# Single-residue changes in a nanobody designed against a halobacterial response regulator

The target was a response regulator from Halobacteria, and the sequence used may represent one domain of the protein. The binding site lay toward its C-terminal end, across a helix and a neighboring strand.

Target sequence: MSSGDLFVIDDNPGDIRFIEEAFSVSELSLTIHTVNTQDEALDLIHQRNEHEDTPRPDVALLDWRLSQTTGKEILDAAKSVTPPLPVVVMSSSKPQVQSENAPISWADQIIEKPTDPEMYVELLRPYLTAQ

Starting binder, a nanobody (VHH): QVQLQESGGGLVQAGGSLRLSCAASGSVDGIYATTWYRQAPGKQREWVATMTPNGRIAYASSVEGRFTLSRDNAKNTVYLQMNSLKPEDTAVYYCNLVPFFDSYWGQGTQVTVSS

The predicted pose of the binder on its target:
Amino acid sequence: MSSGDLFVIDDNPGDIRFIEEAFSVSELSLTIHTVNTQDEALDLIHQRNEHEDTPRPDVALLDWRLSQTTGKEILDAAKSVTPPLPVVVMSSSKPQVQSENAPISWADQIIEKPTDPEMYVELLRPYLTAQ
Amino acid sequence: QVQLQESGGGLVQAGGSLRLSCAASGSVDGIYATTWYRQAPGKQREWVATMTPNGRIAYASSVEGRFTLSRDNAKNTVYLQMNSLKPEDTAVYYCNLVPFFDSYWGQGTQVTVSS
């Protein structure tokens, strides 16, 4: 039986409920940590302020387009900690992977937001069941 | 445009083994997971296994310990080694590059396990 910590960075309540529902009907046992802002996401990644004692998550699911910014700074932070936090990015389009200056390409995986909730479980399970 | 071709299916006795291949032709750009599904007649599609771009793997509980994913990047091919096959493994097996707006699916390969 797997257990783990999933970090969801998304400011859309509908997306959050969809993701939570997907895992609630799965056989995975996990804690979902939801944050809506860049500042709180950075606090969680760096384990500071109200997240000083929050367990490090196994994987982050990051909506690339937050209401007033992209996920670039969050992705940079996740990849700069030791060990780097795996990040799966949700994006509206396939990235051009030819540019070293395209920060989204540093993600462990890039997905379109699924319309089938089982897809979240299928895609994230390899990150949540490591070993 | 990407085309996927599954191969390696066939008829095998229970307890036997098969190795399925998922070969991609064309340019495969981006960061995709490779996922295997199966569908028996009259049943819903069942997830079998996923390999992430960086090589992490997960299996459905019904196949764990019996099925193994592997990858040959030089051939742009993912393999599903199926051991200790059971009649309930009988299905058409599909591979998919997941998720992408213009989904890339193969045509499927039939696996039939006789008792």

Residues were numbered sequentially along each chain, without an antibody numbering scheme. In the starting model, the binder's framework and CDR2 covered the target helix around Glu122, Arg125, Pro126 and Tyr127, while CDR3 reached Leu123. All three CDRs also met the target stretch from Asp108 to Glu112, which included the strand.

In each round, a script made one change to the parent, the best design up to that point. All structures and all effects on binding were computational predictions, and none was checked by experiment.

## Round 1: T52Q

T52Q was evaluated for its effect on binding, and the prediction was strongly unfavorable. In the parent, Thr52 of CDR2 rested against target Pro126 and Tyr127. With glutamine, the binder could not be placed reliably on the target. The longer polar side chain may have been a poor fit beside these two rings.

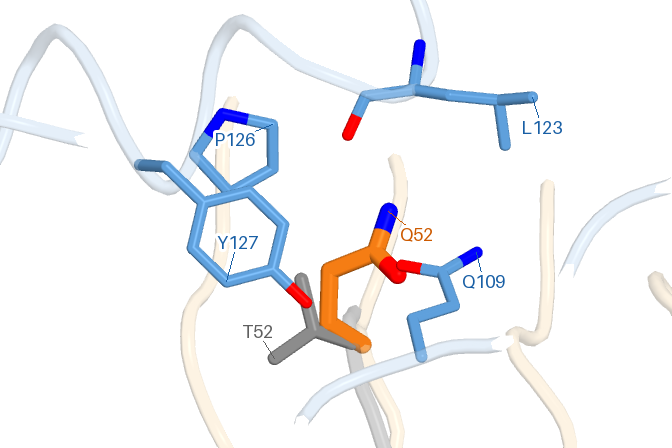
T52Q laid onto the parent's pose, with the old side chain in gray, the new one in orange, and target Gln109, Leu123, Pro126 and Tyr127 in blue. The close-ups each come from a single predicted structure, whose polar contacts are dashed; the text goes by what most predictions agree on, which may be fewer bonds.

## Round 2: R56H

With R56H present, the binder's hold on the target was predicted to loosen greatly. Arg56 of CDR2 also lay against target Pro126 and Tyr127, and the histidine variant had no dependable binding mode. Arginine can lay its long chain and flat guanidinium group along ring surfaces, a reach that histidine probably lacked.

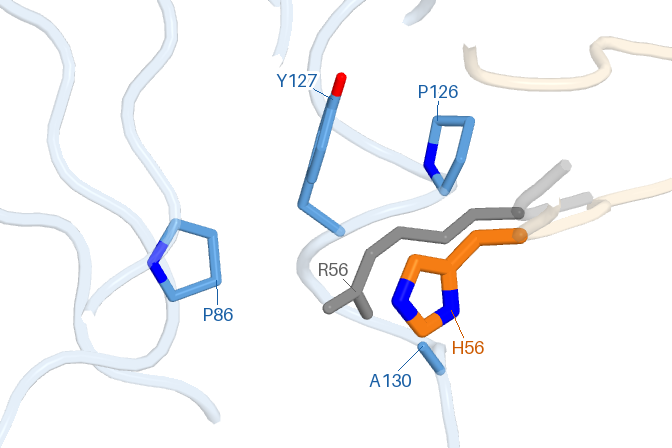
R56H with target Pro86, Pro126, Tyr127 and Ala130.

## Round 3: D29L

Adding D29L to the binder was expected to make binding much weaker. Asp29 of CDR1 had no persistent contact with the target, yet leucine left the arrangement of the complex uncertain. The contacts did not explain this result.

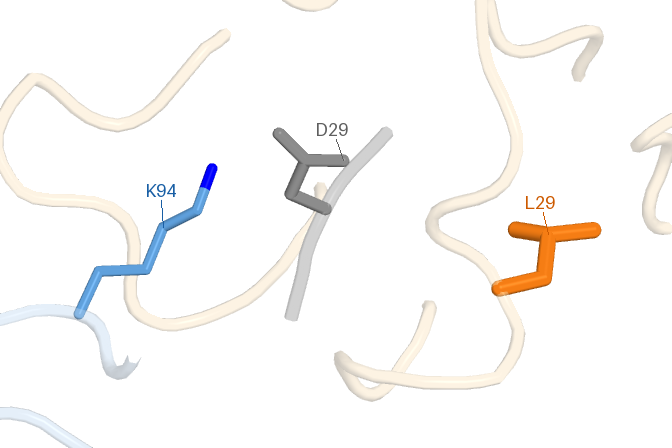
D29L laid onto the parent's pose, with target Lys94.

## Round 4: T52N

In terms of predicted binding, T52N made the binder far inferior to the parent. The packing of binder Thr52 against target Pro126 and Tyr127 gave way to a poorly defined complex. Asparagine is close to threonine in size but lacks its methyl group and β-branch, which suggested that shape and nonpolar surface mattered here as well as length.

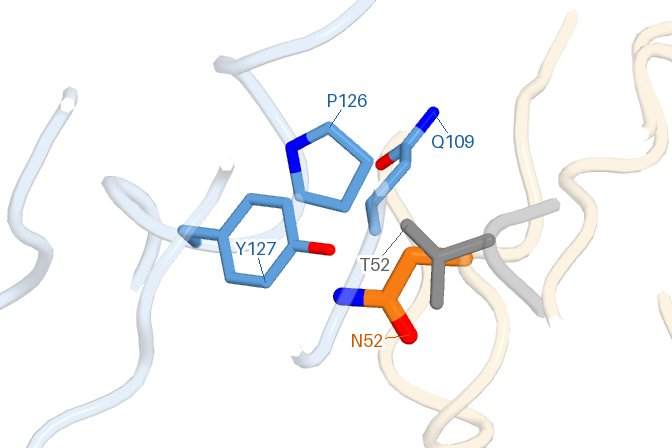
T52N with target Gln109, Pro126 and Tyr127.

## Round 5: P99L

P99L was assessed, and its computed effect on binding was strongly unfavorable. Pro99 of CDR3 only grazed target Ile111, Glu112 and Met119, and the leucine variant found no convincing position on the target. A bulkier residue may have crowded the space between the loop and the target.

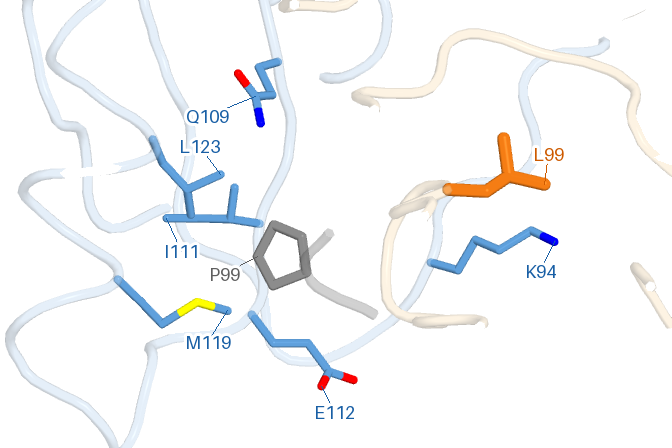
P99L laid onto the parent's pose, with target residues including Ile111, Glu112 and Met119.

## Round 6: D29F

With D29F in place, the modelled hold on the target loosened. Neither aspartate nor phenylalanine at this CDR1 position engaged the target consistently, but nearby binder Ile31 lost its packing against target Ile110. Since both hydrophobic replacements fared poorly, aspartate may have helped indirectly, by supporting the shape or solvation of the loop.

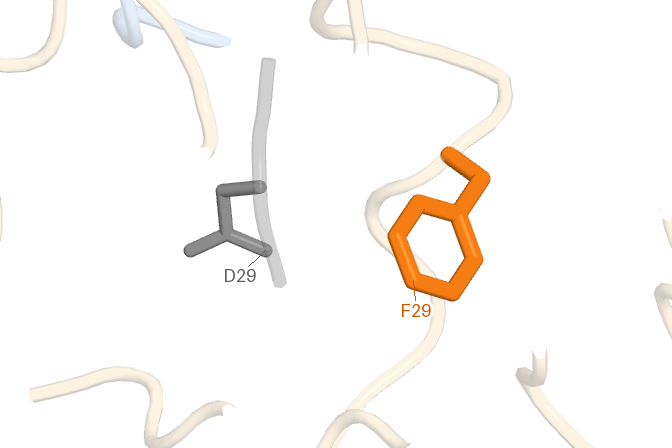
D29F, with the parent laid onto the variant's pose.

## Round 7: Y59R

Introducing Y59R was expected to weaken binding. Tyr59 of CDR2 brushed target Arg125, whereas the new arginine kept no regular contact with the target. Loss of the aromatic ring, or a positive charge placed near Arg125, could have been responsible.

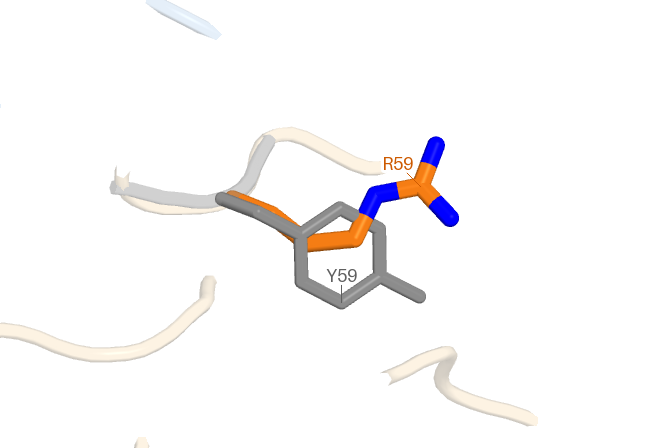
Close-up of Y59R, with no target residue near enough to be drawn.

## Round 8: F101N

For binding the target, F101N was predicted to leave the binder inferior to the parent. Phe101 of CDR3 lay against target Glu112 and formed a backbone hydrogen bond to it. Asparagine kept neither interaction and only skimmed target Thr115 and Met119. The ring's packing may have held the backbone where that bond could form.

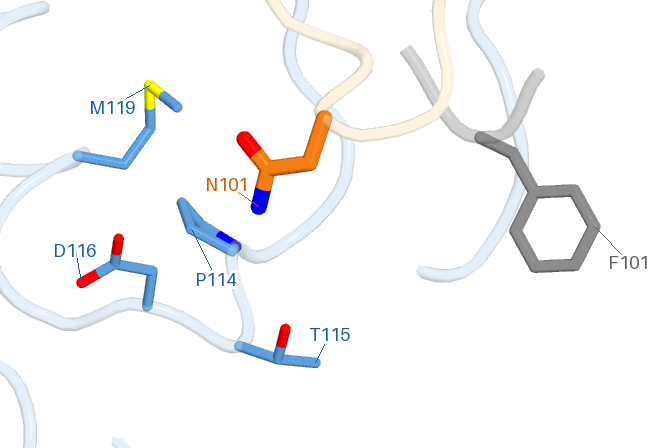
F101N with target Pro114, Thr115, Asp116 and Met119, the parent laid onto the variant's pose.

## Round 9: P99N

P99N was evaluated, and the predicted effect on binding was unfavorable. The light contacts of binder Pro99 with target Ile111, Glu112 and Met119 disappeared, and the adjacent binder Val98 no longer packed against target Leu123. Asparagine apparently disturbed CDR3 without finding a partner on the target for its amide.

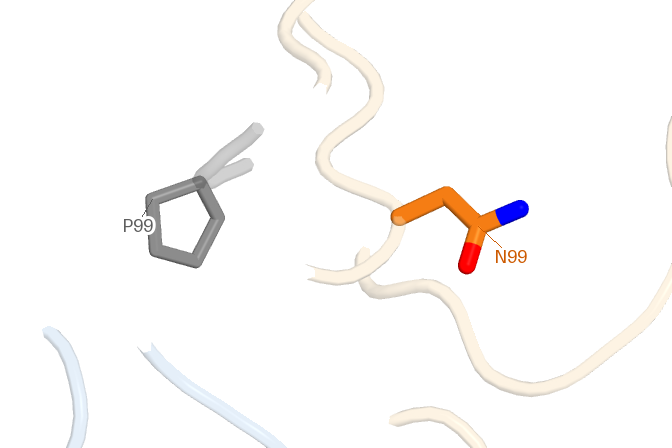
P99N, with the parent laid onto the variant's pose.

## Round 10: F101I

With F101I present, the binder's hold was predicted to loosen sharply. Binder Phe101 had engaged target Glu112, but isoleucine yielded no trustworthy model of the complex. Taken with the asparagine result, this suggested that the position needed a flat aromatic ring and that hydrophobicity alone was insufficient.

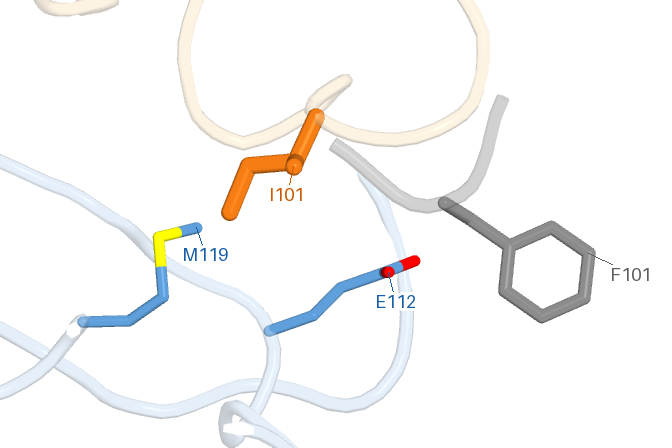
F101I laid onto the parent's pose, with target Glu112 and Met119.

## Round 11: P99G

Adding P99G was expected to make binding tighter, and the variant became the new parent. Proline at this CDR3 position had grazed target Ile111, Glu112 and Met119, while glycine made only a glancing contact with target Ile110. So faint a contact was unlikely to explain the gain. Glycine has no side chain and allows backbone angles that proline forbids, so it may have let the loop settle against the target strand in a way that the larger leucine and asparagine could not.

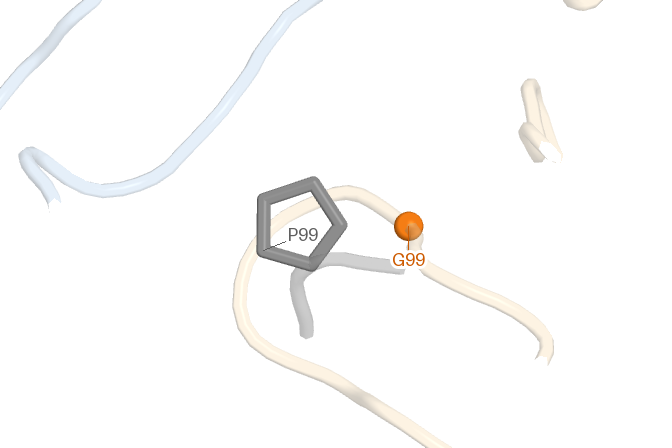
P99G, with the preceding parent laid onto the variant's pose.

## Round 12: V98L

In terms of computed binding, V98L made the binder far inferior to the parent, which now carried P99G. Leucine at this CDR3 position still lay against target Leu123, as valine had. However, the parent's hydrogen bond from binder Thr50 to the backbone of target Glu122 was lost. The longer side chain may have shifted the binder on the helix, keeping the local hydrophobic contact at a cost to CDR2.

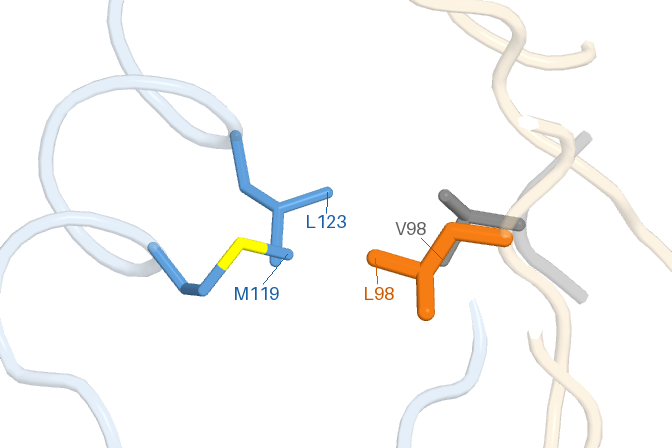
V98L with target Met119 and Leu123.

## Round 13: Y59F

Y59F was evaluated for its effect on binding, and the prediction was favorable, so it was carried forward together with P99G. Phenylalanine at this CDR2 position brushed target Arg125 just as tyrosine had, leaving the gain unexplained by its contacts. Comparison with Y59R suggested that the aromatic ring was useful and that the position preferred it without a polar group.

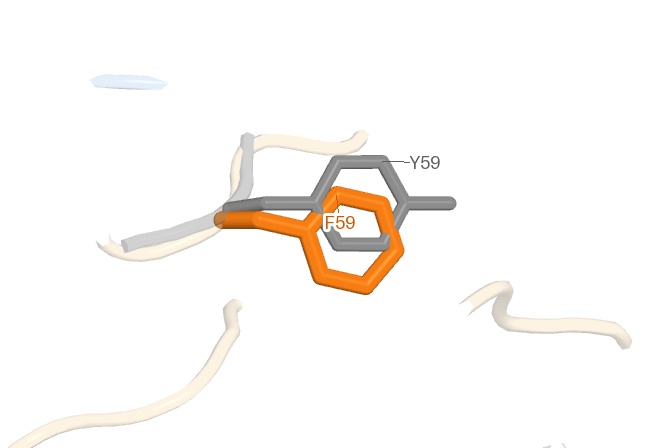
Close-up of Y59F, with no target residue near enough to be drawn.

## Round 14: A33N

With A33N added to the new parent, the hold on the target was predicted to loosen greatly. Ala33 of CDR1 sat just within reach of target Gln109 and Leu123, and the asparagine variant had no well-defined placement. There was probably too little room for a larger, polar group next to the target's leucine.

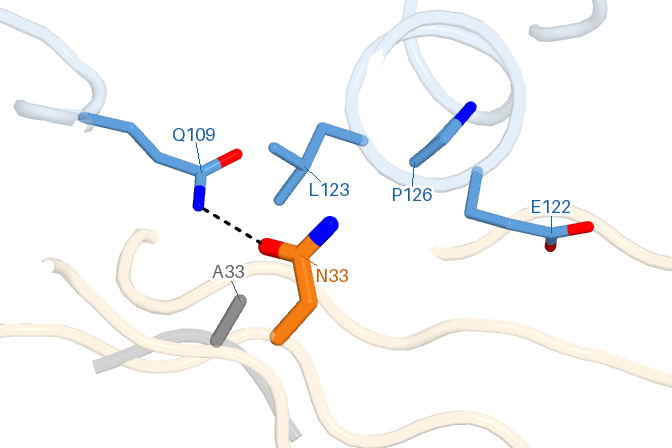
A33N with target Gln109, Glu122, Leu123 and Pro126.

## Round 15: T52I

Introducing T52I was expected to make binding much weaker. Isoleucine retained the β-branch of binder Thr52, but no reliable complex emerged to replace the packing against target Pro126 and Tyr127. Glutamine, asparagine and isoleucine are all larger than threonine and all lack its hydroxyl, so the position may have depended on compactness, the hydroxyl or both.

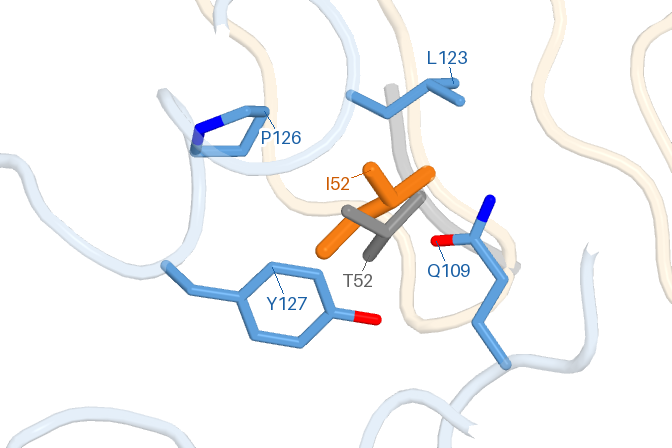
T52I with target Gln109, Leu123, Pro126 and Tyr127.

## Round 16: T35H

For binding the target, T35H was predicted to leave the binder far inferior to the parent. Thr35 of CDR1 made marginal contact with target Leu123, and with histidine the binder's position became uncertain. A rigid imidazole ring was plausibly too bulky so close to the helix.

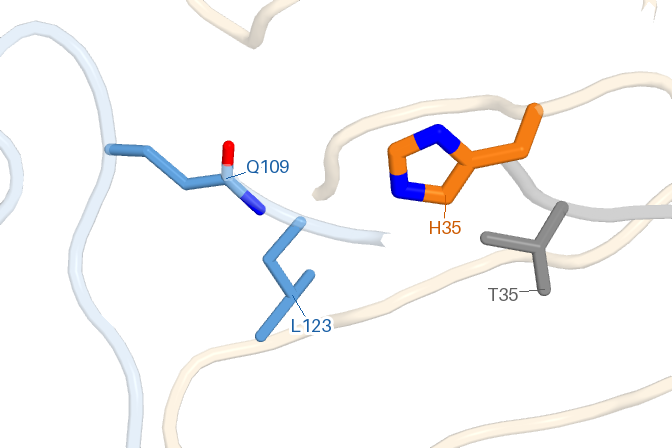
T35H with target Gln109 and Leu123.

## Round 17: A58K

A58K was assessed, and its computed effect on binding was strongly unfavorable. Ala58 of CDR2 fitted against target Arg125 and Pro126, whereas the lysine variant gave no credible bound arrangement. Lysine put a long, positively charged chain where a methyl group had sat beside the target's arginine, so crowding and repulsion may both have contributed.

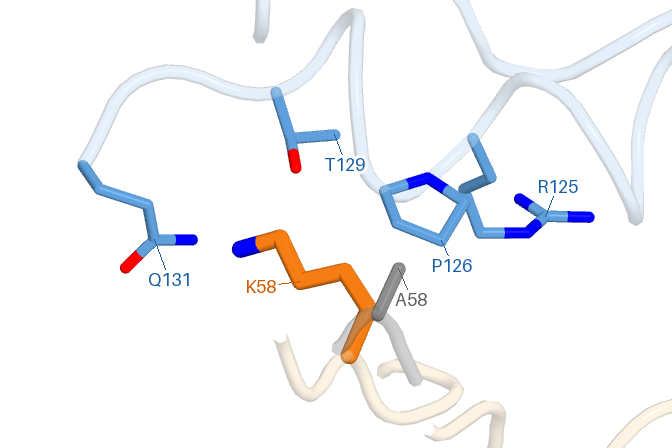
A58K with target Arg125, Pro126, Thr129 and Gln131.

## The design carrying P99G and Y59F

The best design overall combined P99G and Y59F and was predicted to be far better than the starting nanobody.

Final sequence: QVQLQESGGGLVQAGGSLRLSCAASGSVDGIYATTWYRQAPGKQREWVATMTPNGRIAFASSVEGRFTLSRDNAKNTVYLQMNSLKPEDTAVYYCNLVGFFDSYWGQGTQVTVSS

Its interface was modelled with confidence and retained the original contacts on the helix, with an added hydrogen bond from binder Thr50 to the backbone of target Glu122. The main difference lay in CDR3. Binder Phe100 now lay against target Lys94, Gln98 and Ile110 and formed a backbone-to-backbone hydrogen bond with Ile110. Binder Phe101 rested on target Ser91, Ser92, Ser93, Lys94 and Glu112. Its earlier hydrogen bond to Glu112 was no longer among the contacts, nor was the packing of binder Ile31 against target Ile110.

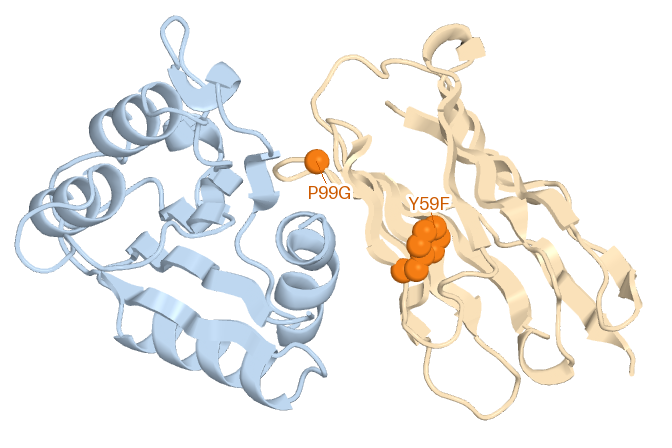
The whole final complex, with the target in pale blue, the binder in pale orange and the side chains that differ from the start as orange spheres.

## What the predictions favored for this target

On the target helix, the predictions favored a close fit from compact binder residues: Thr50, Thr52 and Ala58 around target Pro126, and Val98 against target Leu123. Larger binder side chains completed this patch, with Arg56 along Pro126 and Tyr127, framework Trp47 against Glu122 and Arg125, and framework Tyr37 hydrogen-bonded to Glu122. Nearby, binder Pro53 met target Gln109 and binder Asn54 hydrogen-bonded to target Asp108. Binder positions 37, 47, 50, 53, 54 and 100 were never varied, so their roles rested on modelled contacts alone.

At the target strand and the adjacent serine-rich segment, the favored arrangement was a CDR3 with glycine at 99 followed by two phenylalanines. At the margins of the interface, the predictions preferred phenylalanine at binder position 59, and aspartate over hydrophobic residues at 29. They disfavored larger side chains at binder positions 33, 35, 52, 58, 98 and 99, positive charge at 58 or 59 near target Arg125, histidine in place of Arg56, and loss of the aromatic ring at 101.